Redesigning a minibinder against DinB

The target is the damage-inducible protein DinB from Bacteroidota: MSLKQGFLIELERETENTRRIVSRLKDEHLDWRPHVKSMTAGELAAHVVELHNWVHKALGQSVFDFKKHYTPFKPTNMNEISEVLEQGYAKNVEMINSLTDEDWSSMWTLCAGDHVIAEMPKVGAMRFIIQNHLIHHRGQLSLYLRLLDIPVPGIYGPSADDLSNG

The starting binder has 68 residues: NKTSEEAAMDLLDEILDAIENEGATEEDAEEMIEEFMEETDLDSTILMMLDMIMFMARLALFNKKLKQ

Modelled complex:
Amino acid sequence: MSLKQGFLIELERETENTRRIVSRLKDEHLDWRPHVKSMTAGELAAHVVELHNWVHKALGQSVFDFKKHYTPFKPTNMNEISEVLEQGYAKNVEMINSLTDEDWSSMWTLCAGDHVIAEMPKVGAMRFIIQNHLIHHRGQLSLYLRLLDIPVPGIYGPSADDLSNG
Amino acid sequence: NKTSEEAAMDLLDEILDAIENEGATEEDAEEMIEEFMEETDLDSTILMMLDMIMFMARLALFNKKLKQ
Repeated sequence: MSLKQGFLIELERETENTRRIVSRLKDEHLDWRPHVKSMTAGELAAHVVELHNWVHKALGQSVFDFKKHYTPFKPTNMNEISEVLEQGYAKNVEMINSLTDEDWSSMWTLCAGDHVIAEMPKVGAMRFIIQNHLIHHRGQLSLYLRLLDIPVPGIYGPSADDLSNG
Repeated sequence: NKTSEEAAMDLLDEILDAIENEGATEEDAEEMIEEFMEETDLDSTILMMLDMIMFMARLALFNKKLKQ
């Protein structure tokens, strides 16, 4: 299995997992937060979706400047978040299909203006900068669902709500 | 007057400069972010940016360690 094929499988599965969690939120939840120092549910969902979209925004180039390319996603309703997730998925598929195994091994630089933050192969950026980061925050979003008394979908294993059959 | 977003980008520069030139640690970066949060109205954009800023600070510290 090529890196392209492996990443396409992962992308499909992780996007579906995000879709299942995000679809549980309603507009009335957007401004709820568990603490004054925490993101709201809308902010956290938008953040997860934006990190997914770094696949198509960042991996087509050898240098990604955070100051030039980062624009915080500011949703006004859950339909907007869902639309951005699905439109981003299509672009992410196109991006992964465009990268050869040699591209995945090529060096990628994260910078902020004149500050070099990290240098790694694109496969490392896909793993550590994008996927691991969004999955961490998606885990936080699952906890938000629990705190809001919204049934939590099973992601890698069952949730208590998956085991509750009526 | 700077927007909170512009101030957050200045904080990123300050943290990265401190790591590169002043021997700042992860704890120093965390303290700088916490002080910023105490001095700034926390809106939706700022909390997302601060998450990214701390993430990048940790990457910069790791990158510096690899070059030693």

The site on DinB combines helical residues such as His47, Phe66, Ile129, His133 and His137, strand residues between Leu110 and Glu119, and loops around Lys37 and Pro72. The binder meets it mainly with its first and third helices. All structures and outcomes here are computed, not measured, and real binding may differ. Mutations are always in the binder, and each mutant is made from and compared with the baseline, the best design so far.

What do Glu34Asn and Asp51Met do together? Predicted affinity stays about level, and the baseline stands. Glu34, in the second helix, only grazes the target's Lys37, and Asn34 has no lasting partner. Asp51, in the third helix, hydrogen-bonds to the target's His47, His133 and His137, whereas methionine packs against Met39, His47 and His137. Packing may compensate for the lost bonds.

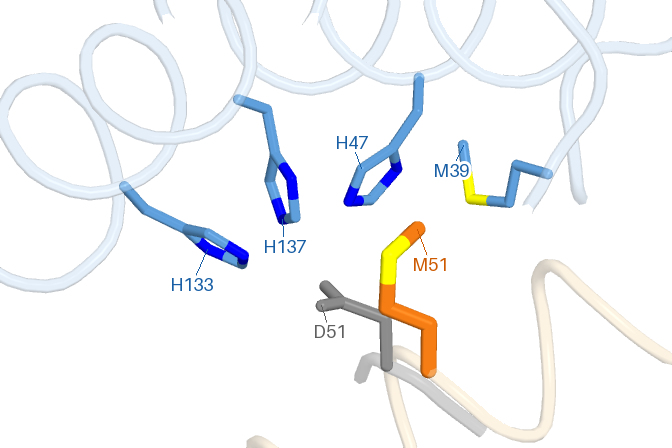
Asp51Met beside target Met39, His47, His133 and His137, with the old side chain gray, the new one orange and target residues blue. In every panel, a dashed line is a polar contact in that particular model; the discussion ignores those that don't recur across predictions.

How does Met56Lys fare? It is expected to hurt badly and is dropped. Met56, in the third helix, lies against the target's Phe66, Leu110 and Ile117, but with lysine the binder has no reliable placement. Burying a charge among these oily side chains is probably too costly.

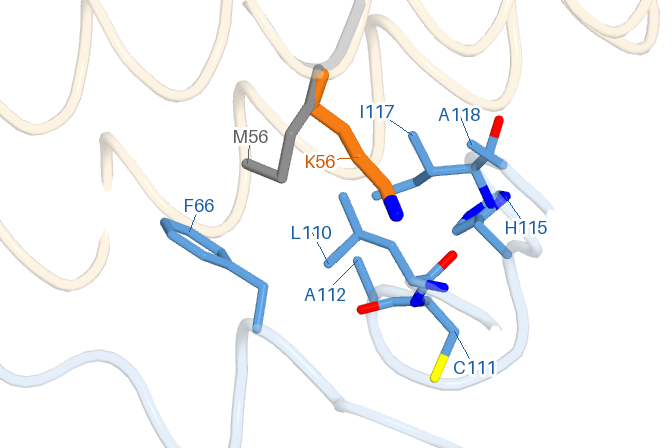
Met56Lys, laid onto the earlier design's pose, near target Phe66, Leu110 and Ile117.

What follows from Asp13Thr with Leu59Arg? Predicted affinity falls, so neither is kept. In the first helix, threonine gives up Asp13's salt bridge to the target's Lys67. In the third, Leu59 touches the target's Ile117 and Ile129, while arginine retains only Ile129. Either the missing ion pair or a charge on a hydrophobic surface could be responsible.

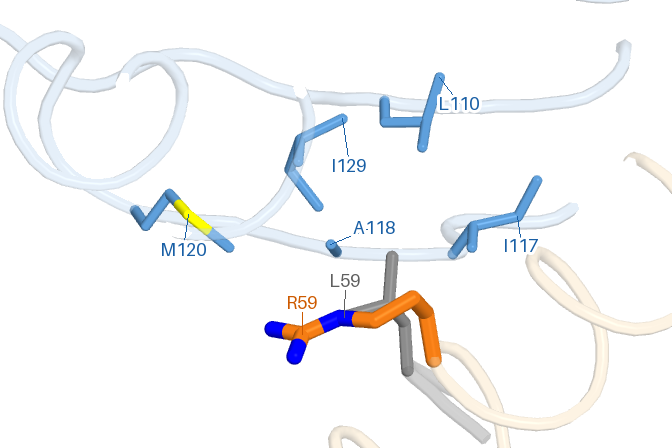
Leu59Arg near target Ile117 and Ile129.

What is the effect of Met9Phe? Predicted affinity rises, and this mutant becomes the baseline. Both side chains reach from the first helix to the target's Phe66 and Lys67, so no new partner explains the gain. The rigid ring may simply cover that surface better than methionine.

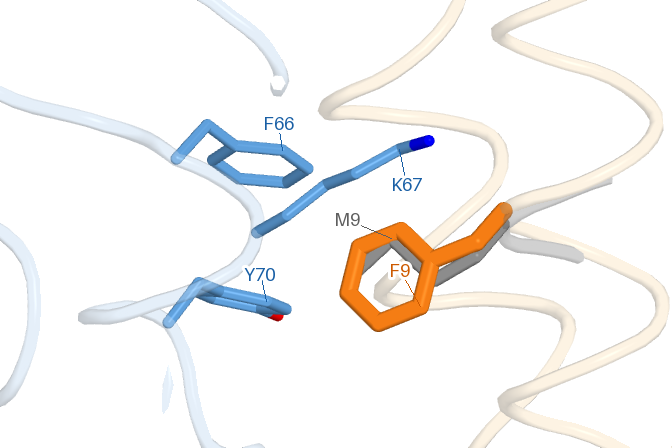
Met9Phe beside target Phe66, Lys67 and Tyr70.

Where does Asp17Gln with Asn63Val lead? The pair is expected to hurt and is discarded. Position 17, in the first helix, only brushes the target's His115 either way. Asn63, in the third, rests on the target's Ile117 and Ala118, but valine keeps only Ala118, and the binder's Leu59 shifts from target Ile129 to Ala118. This altered packing may matter, though neither mutation is tested alone.

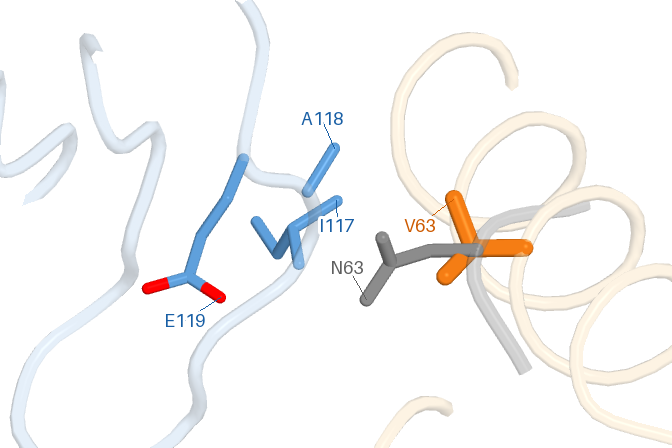
Asn63Val beside target Ile117, Ala118 and Glu119.

What happens with Asp51Ala and Phe55Leu? Predicted affinity falls steeply, leaving the baseline in place. Alanine loses the hydrogen bonds to the target's histidines and, unlike methionine, offers little packing in return. One helical turn along, Phe55 covers the target's Ile129 and His133, while leucine reaches only His133. The binder's Met52 and Leu59 also lose contacts, suggesting that shrinking both side chains loosens the central interface.

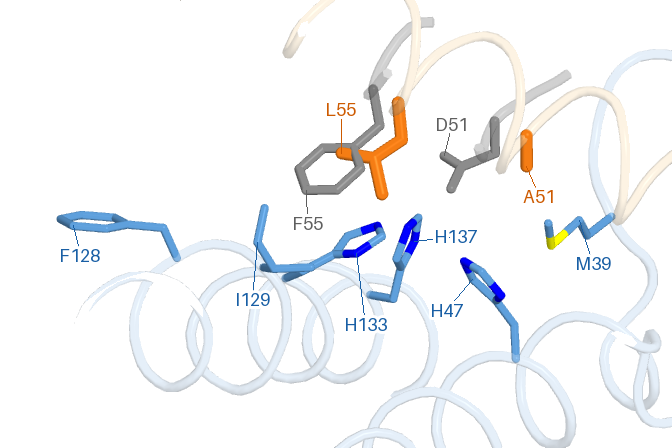
Asp51Ala and Phe55Leu near target His47, Ile129, His133 and His137.

How about Glu20Phe with Leu59Thr? Predicted affinity hardly moves, and neither is adopted. Glu20, in the first helix, hydrogen-bonds to the target's His115, which phenylalanine merely skims. Threonine at 59 keeps the target's Ile117 but loses Ile129. Both lost contacts appear dispensable in this combination.

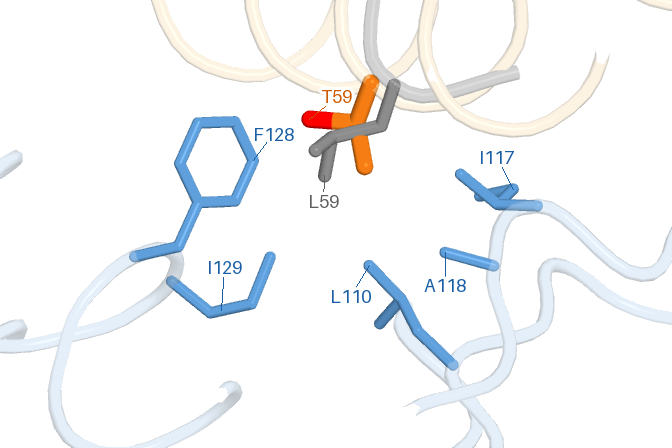
Leu59Thr near target Ile117 and Ile129.

What comes of Phe9Pro and Ser44Thr? They are expected to hurt severely and are set aside. Proline gives up Phe9's packing on the target's Phe66 and scarcely reaches Lys67. Threonine, in the loop before the third helix, meets the target's Glu43 more closely than serine does. Proline is the likelier cause, since it also breaks a helix's backbone hydrogen bonding.

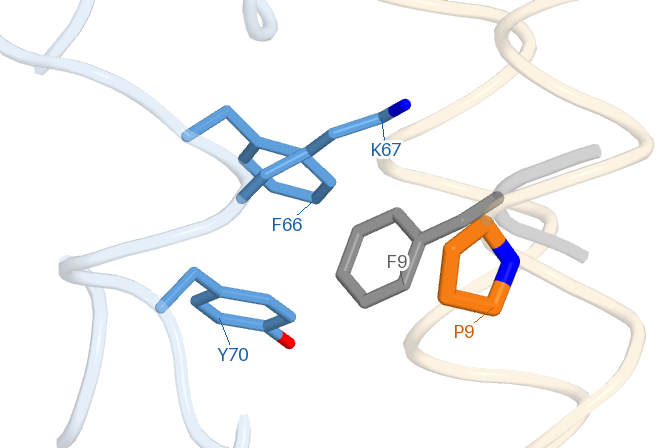
Phe9Pro near target Phe66 and Lys67.

How does the binder respond to Asp13Asn with Leu59Pro? Predicted affinity falls sharply, and the baseline remains. Asparagine removes the charge that pairs with the target's Lys67, and proline replaces a side chain that lies on its Ile117 and Ile129. No dependable bound arrangement emerges, so new contacts cannot be read, but a distorted third helix is a plausible cause.

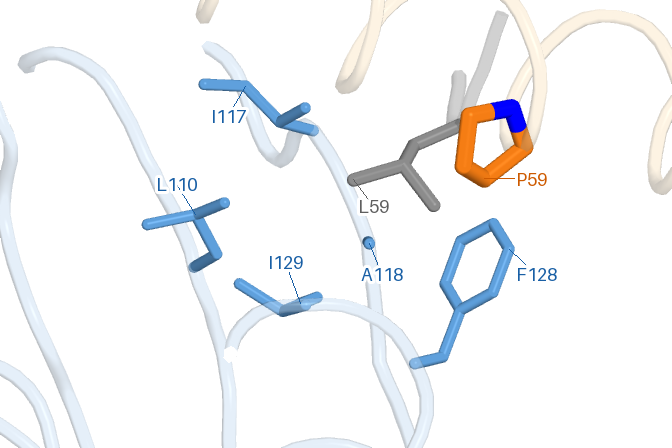
Leu59Pro near target Leu110, Ile117 and Ile129.

What do Leu42Ile and Phe55Tyr bring? Predicted affinity falls, and both are left behind. Loop position 42 has no consistent target contact either way. Tyrosine keeps Phe55's partners and adds a hydrogen bond to the backbone of the target's Phe128. However, the binder's Asp51 loses its bond to target His133, and its Met52 leaves target Leu51. Accommodating the hydroxyl may cost more than the new bond returns.

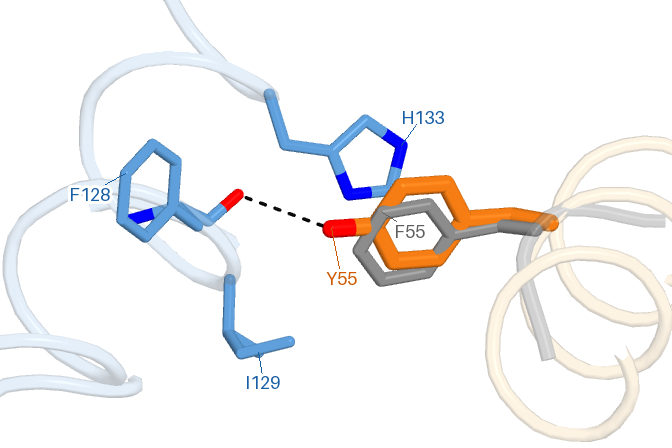
Phe55Tyr beside target Phe128, Ile129 and His133.

What does Leu59Phe do by itself? It is expected to hurt, so leucine stays. The ring keeps the target's Ile129 and reaches Ala118, Met120 and Phe128, yet leaves Ile117. Arginine here also loses Ile117 while the tolerated threonine keeps it, suggesting that this fit matters more than a wider reach.

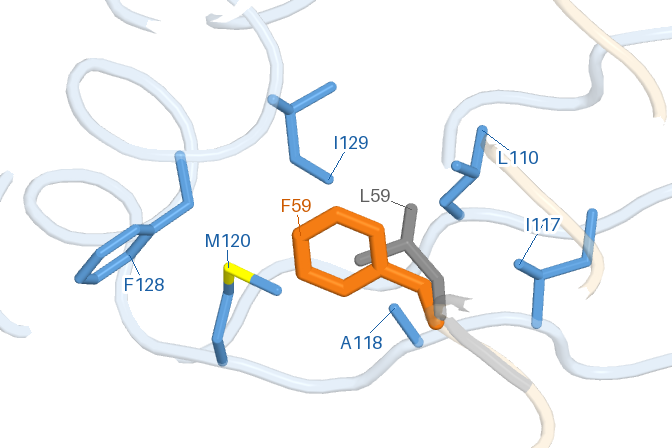
Leu59Phe among target Ile117, Ala118, Met120, Phe128 and Ile129.

What results from Leu47Arg with Asn63Arg? The pair is expected to help and enters the baseline. Early in the third helix, Leu47 lies along the target's Lys37, Ser38 and Met39. Arginine instead hydrogen-bonds to the backbone of Val36 and packs against the target's Arg33, despite their like charges. Arg63 exchanges the target's Ile117 and Ala118 for Val116 and a salt bridge to Glu119. Either new polar interaction could account for the gain.

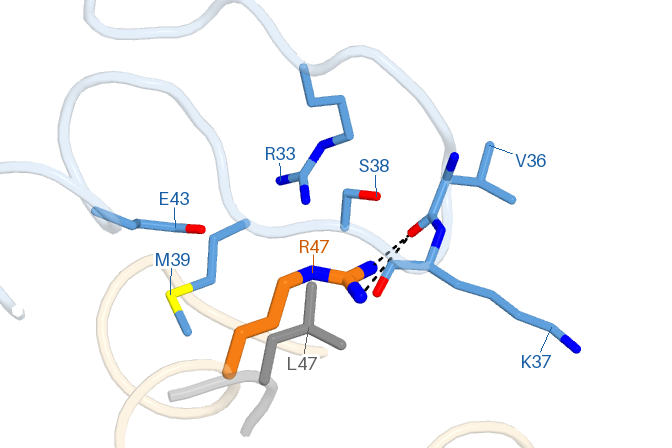
Leu47Arg beside target Arg33, Val36, Lys37, Ser38 and Met39.

What difference does Ala60Leu make? Predicted affinity is essentially unchanged, and alanine stays. From the third helix, leucine packs on the target's Ile117, which alanine hardly reaches. Other binder residues already cover Ile117, perhaps leaving little to gain.

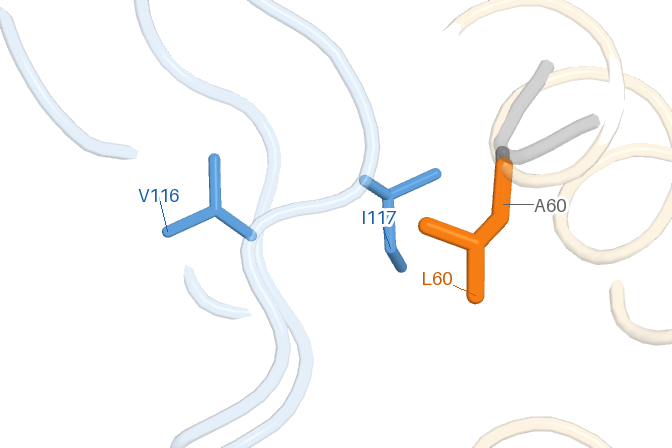
Ala60Leu beside target Val116 and Ile117.

How do Phe9Gln and Asp17Ser compare with the baseline? Predicted affinity holds steady, and neither is carried forward. Glutamine keeps the target's Lys67 but loses Phe66, which the binder's Met49 now touches. Serine gives up a hydrogen bond that Asp17 makes to target His115 in this baseline. The ring at 9 thus seems replaceable here, possibly because Met49 compensates.

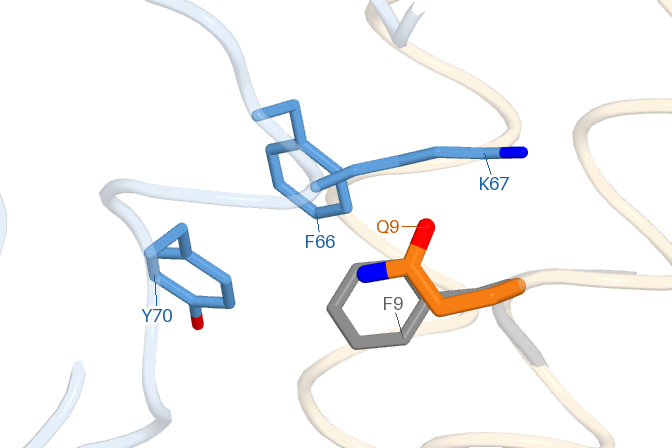
Phe9Gln near target Phe66, Lys67 and Tyr70.

What is the outcome of Thr45Gly with Met48Gln? Predicted affinity rises, giving a new baseline. Glycine surrenders most of Thr45's contact with the target's Pro72 and Lys74. Met48, in the third helix, rests on the target's Ala46 and His47. Glutamine packs on the target's Glu43, His47 and Pro72, and hydrogen-bonds to Glu50 and the backbone of Phe73. Its amide seems suited to this polar patch, though glycine may contribute room or loop flexibility.

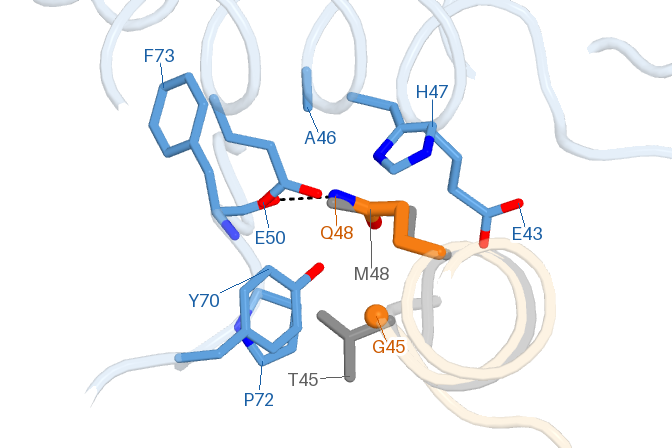
Met48Gln and Thr45Gly near target Glu43, His47, Glu50, Pro72 and Phe73.

What about Asp17Ser with Ser44Pro? Predicted affinity is much the same, and the baseline is retained. Serine again loses the bond to the target's His115, while Pro44 rests on its Lys74 just as Ser44 does. A loop probably accommodates proline more easily than a helix interior.

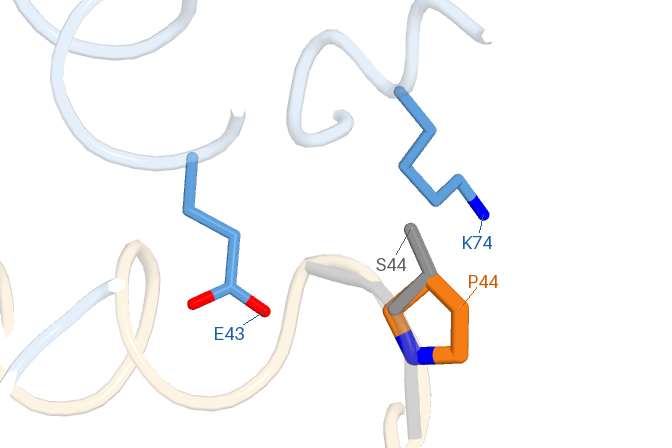
Ser44Pro near target Glu43 and Lys74.

The best design carries Met9Phe, Thr45Gly, Leu47Arg, Met48Gln and Asn63Arg. It has a confidently modelled interface and is predicted to bind far better than the start.

Its sequence is: NKTSEEAAFDLLDEILDAIENEGATEEDAEEMIEEFMEETDLDSGIRQMLDMIMFMARLALFRKKLKQ

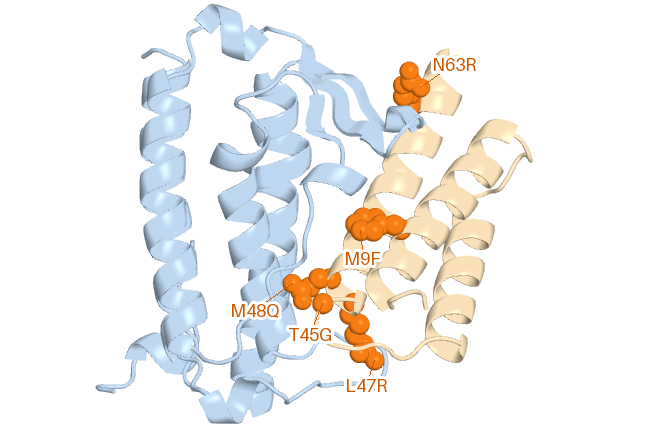
The final complex, with the target pale blue, the binder pale orange and side chains that differ from the start as orange spheres.

The predictions favor a hydrophobic center on the binder's third helix: Met52 and Met56 against the target's Phe66, Phe55 over its Ile129 and His133, and a modest side chain such as Leu59 on its Ile117. Binder position 51 can face the target's histidines with aspartate's hydrogen bonds or, apparently, methionine's bulk. On the first helix, Phe9 is favored over methionine, though glutamine is tolerated, and Asp13 pairs with the target's Lys67.

Around this center, the predictions favor polar side chains with partners in reach: Gln48, accompanied by Gly45, for the target's Glu50 and Phe73 backbone, and Arg47 together with Arg63 for its Val36 backbone and Glu119. Binder positions 17, 20 and 60 appear more forgiving. The changes to avoid are lysine at 56, phenylalanine at 59, shrinking 51 and 55 together, and probably tyrosine at 55, arginine at 59 and proline within either contacting helix.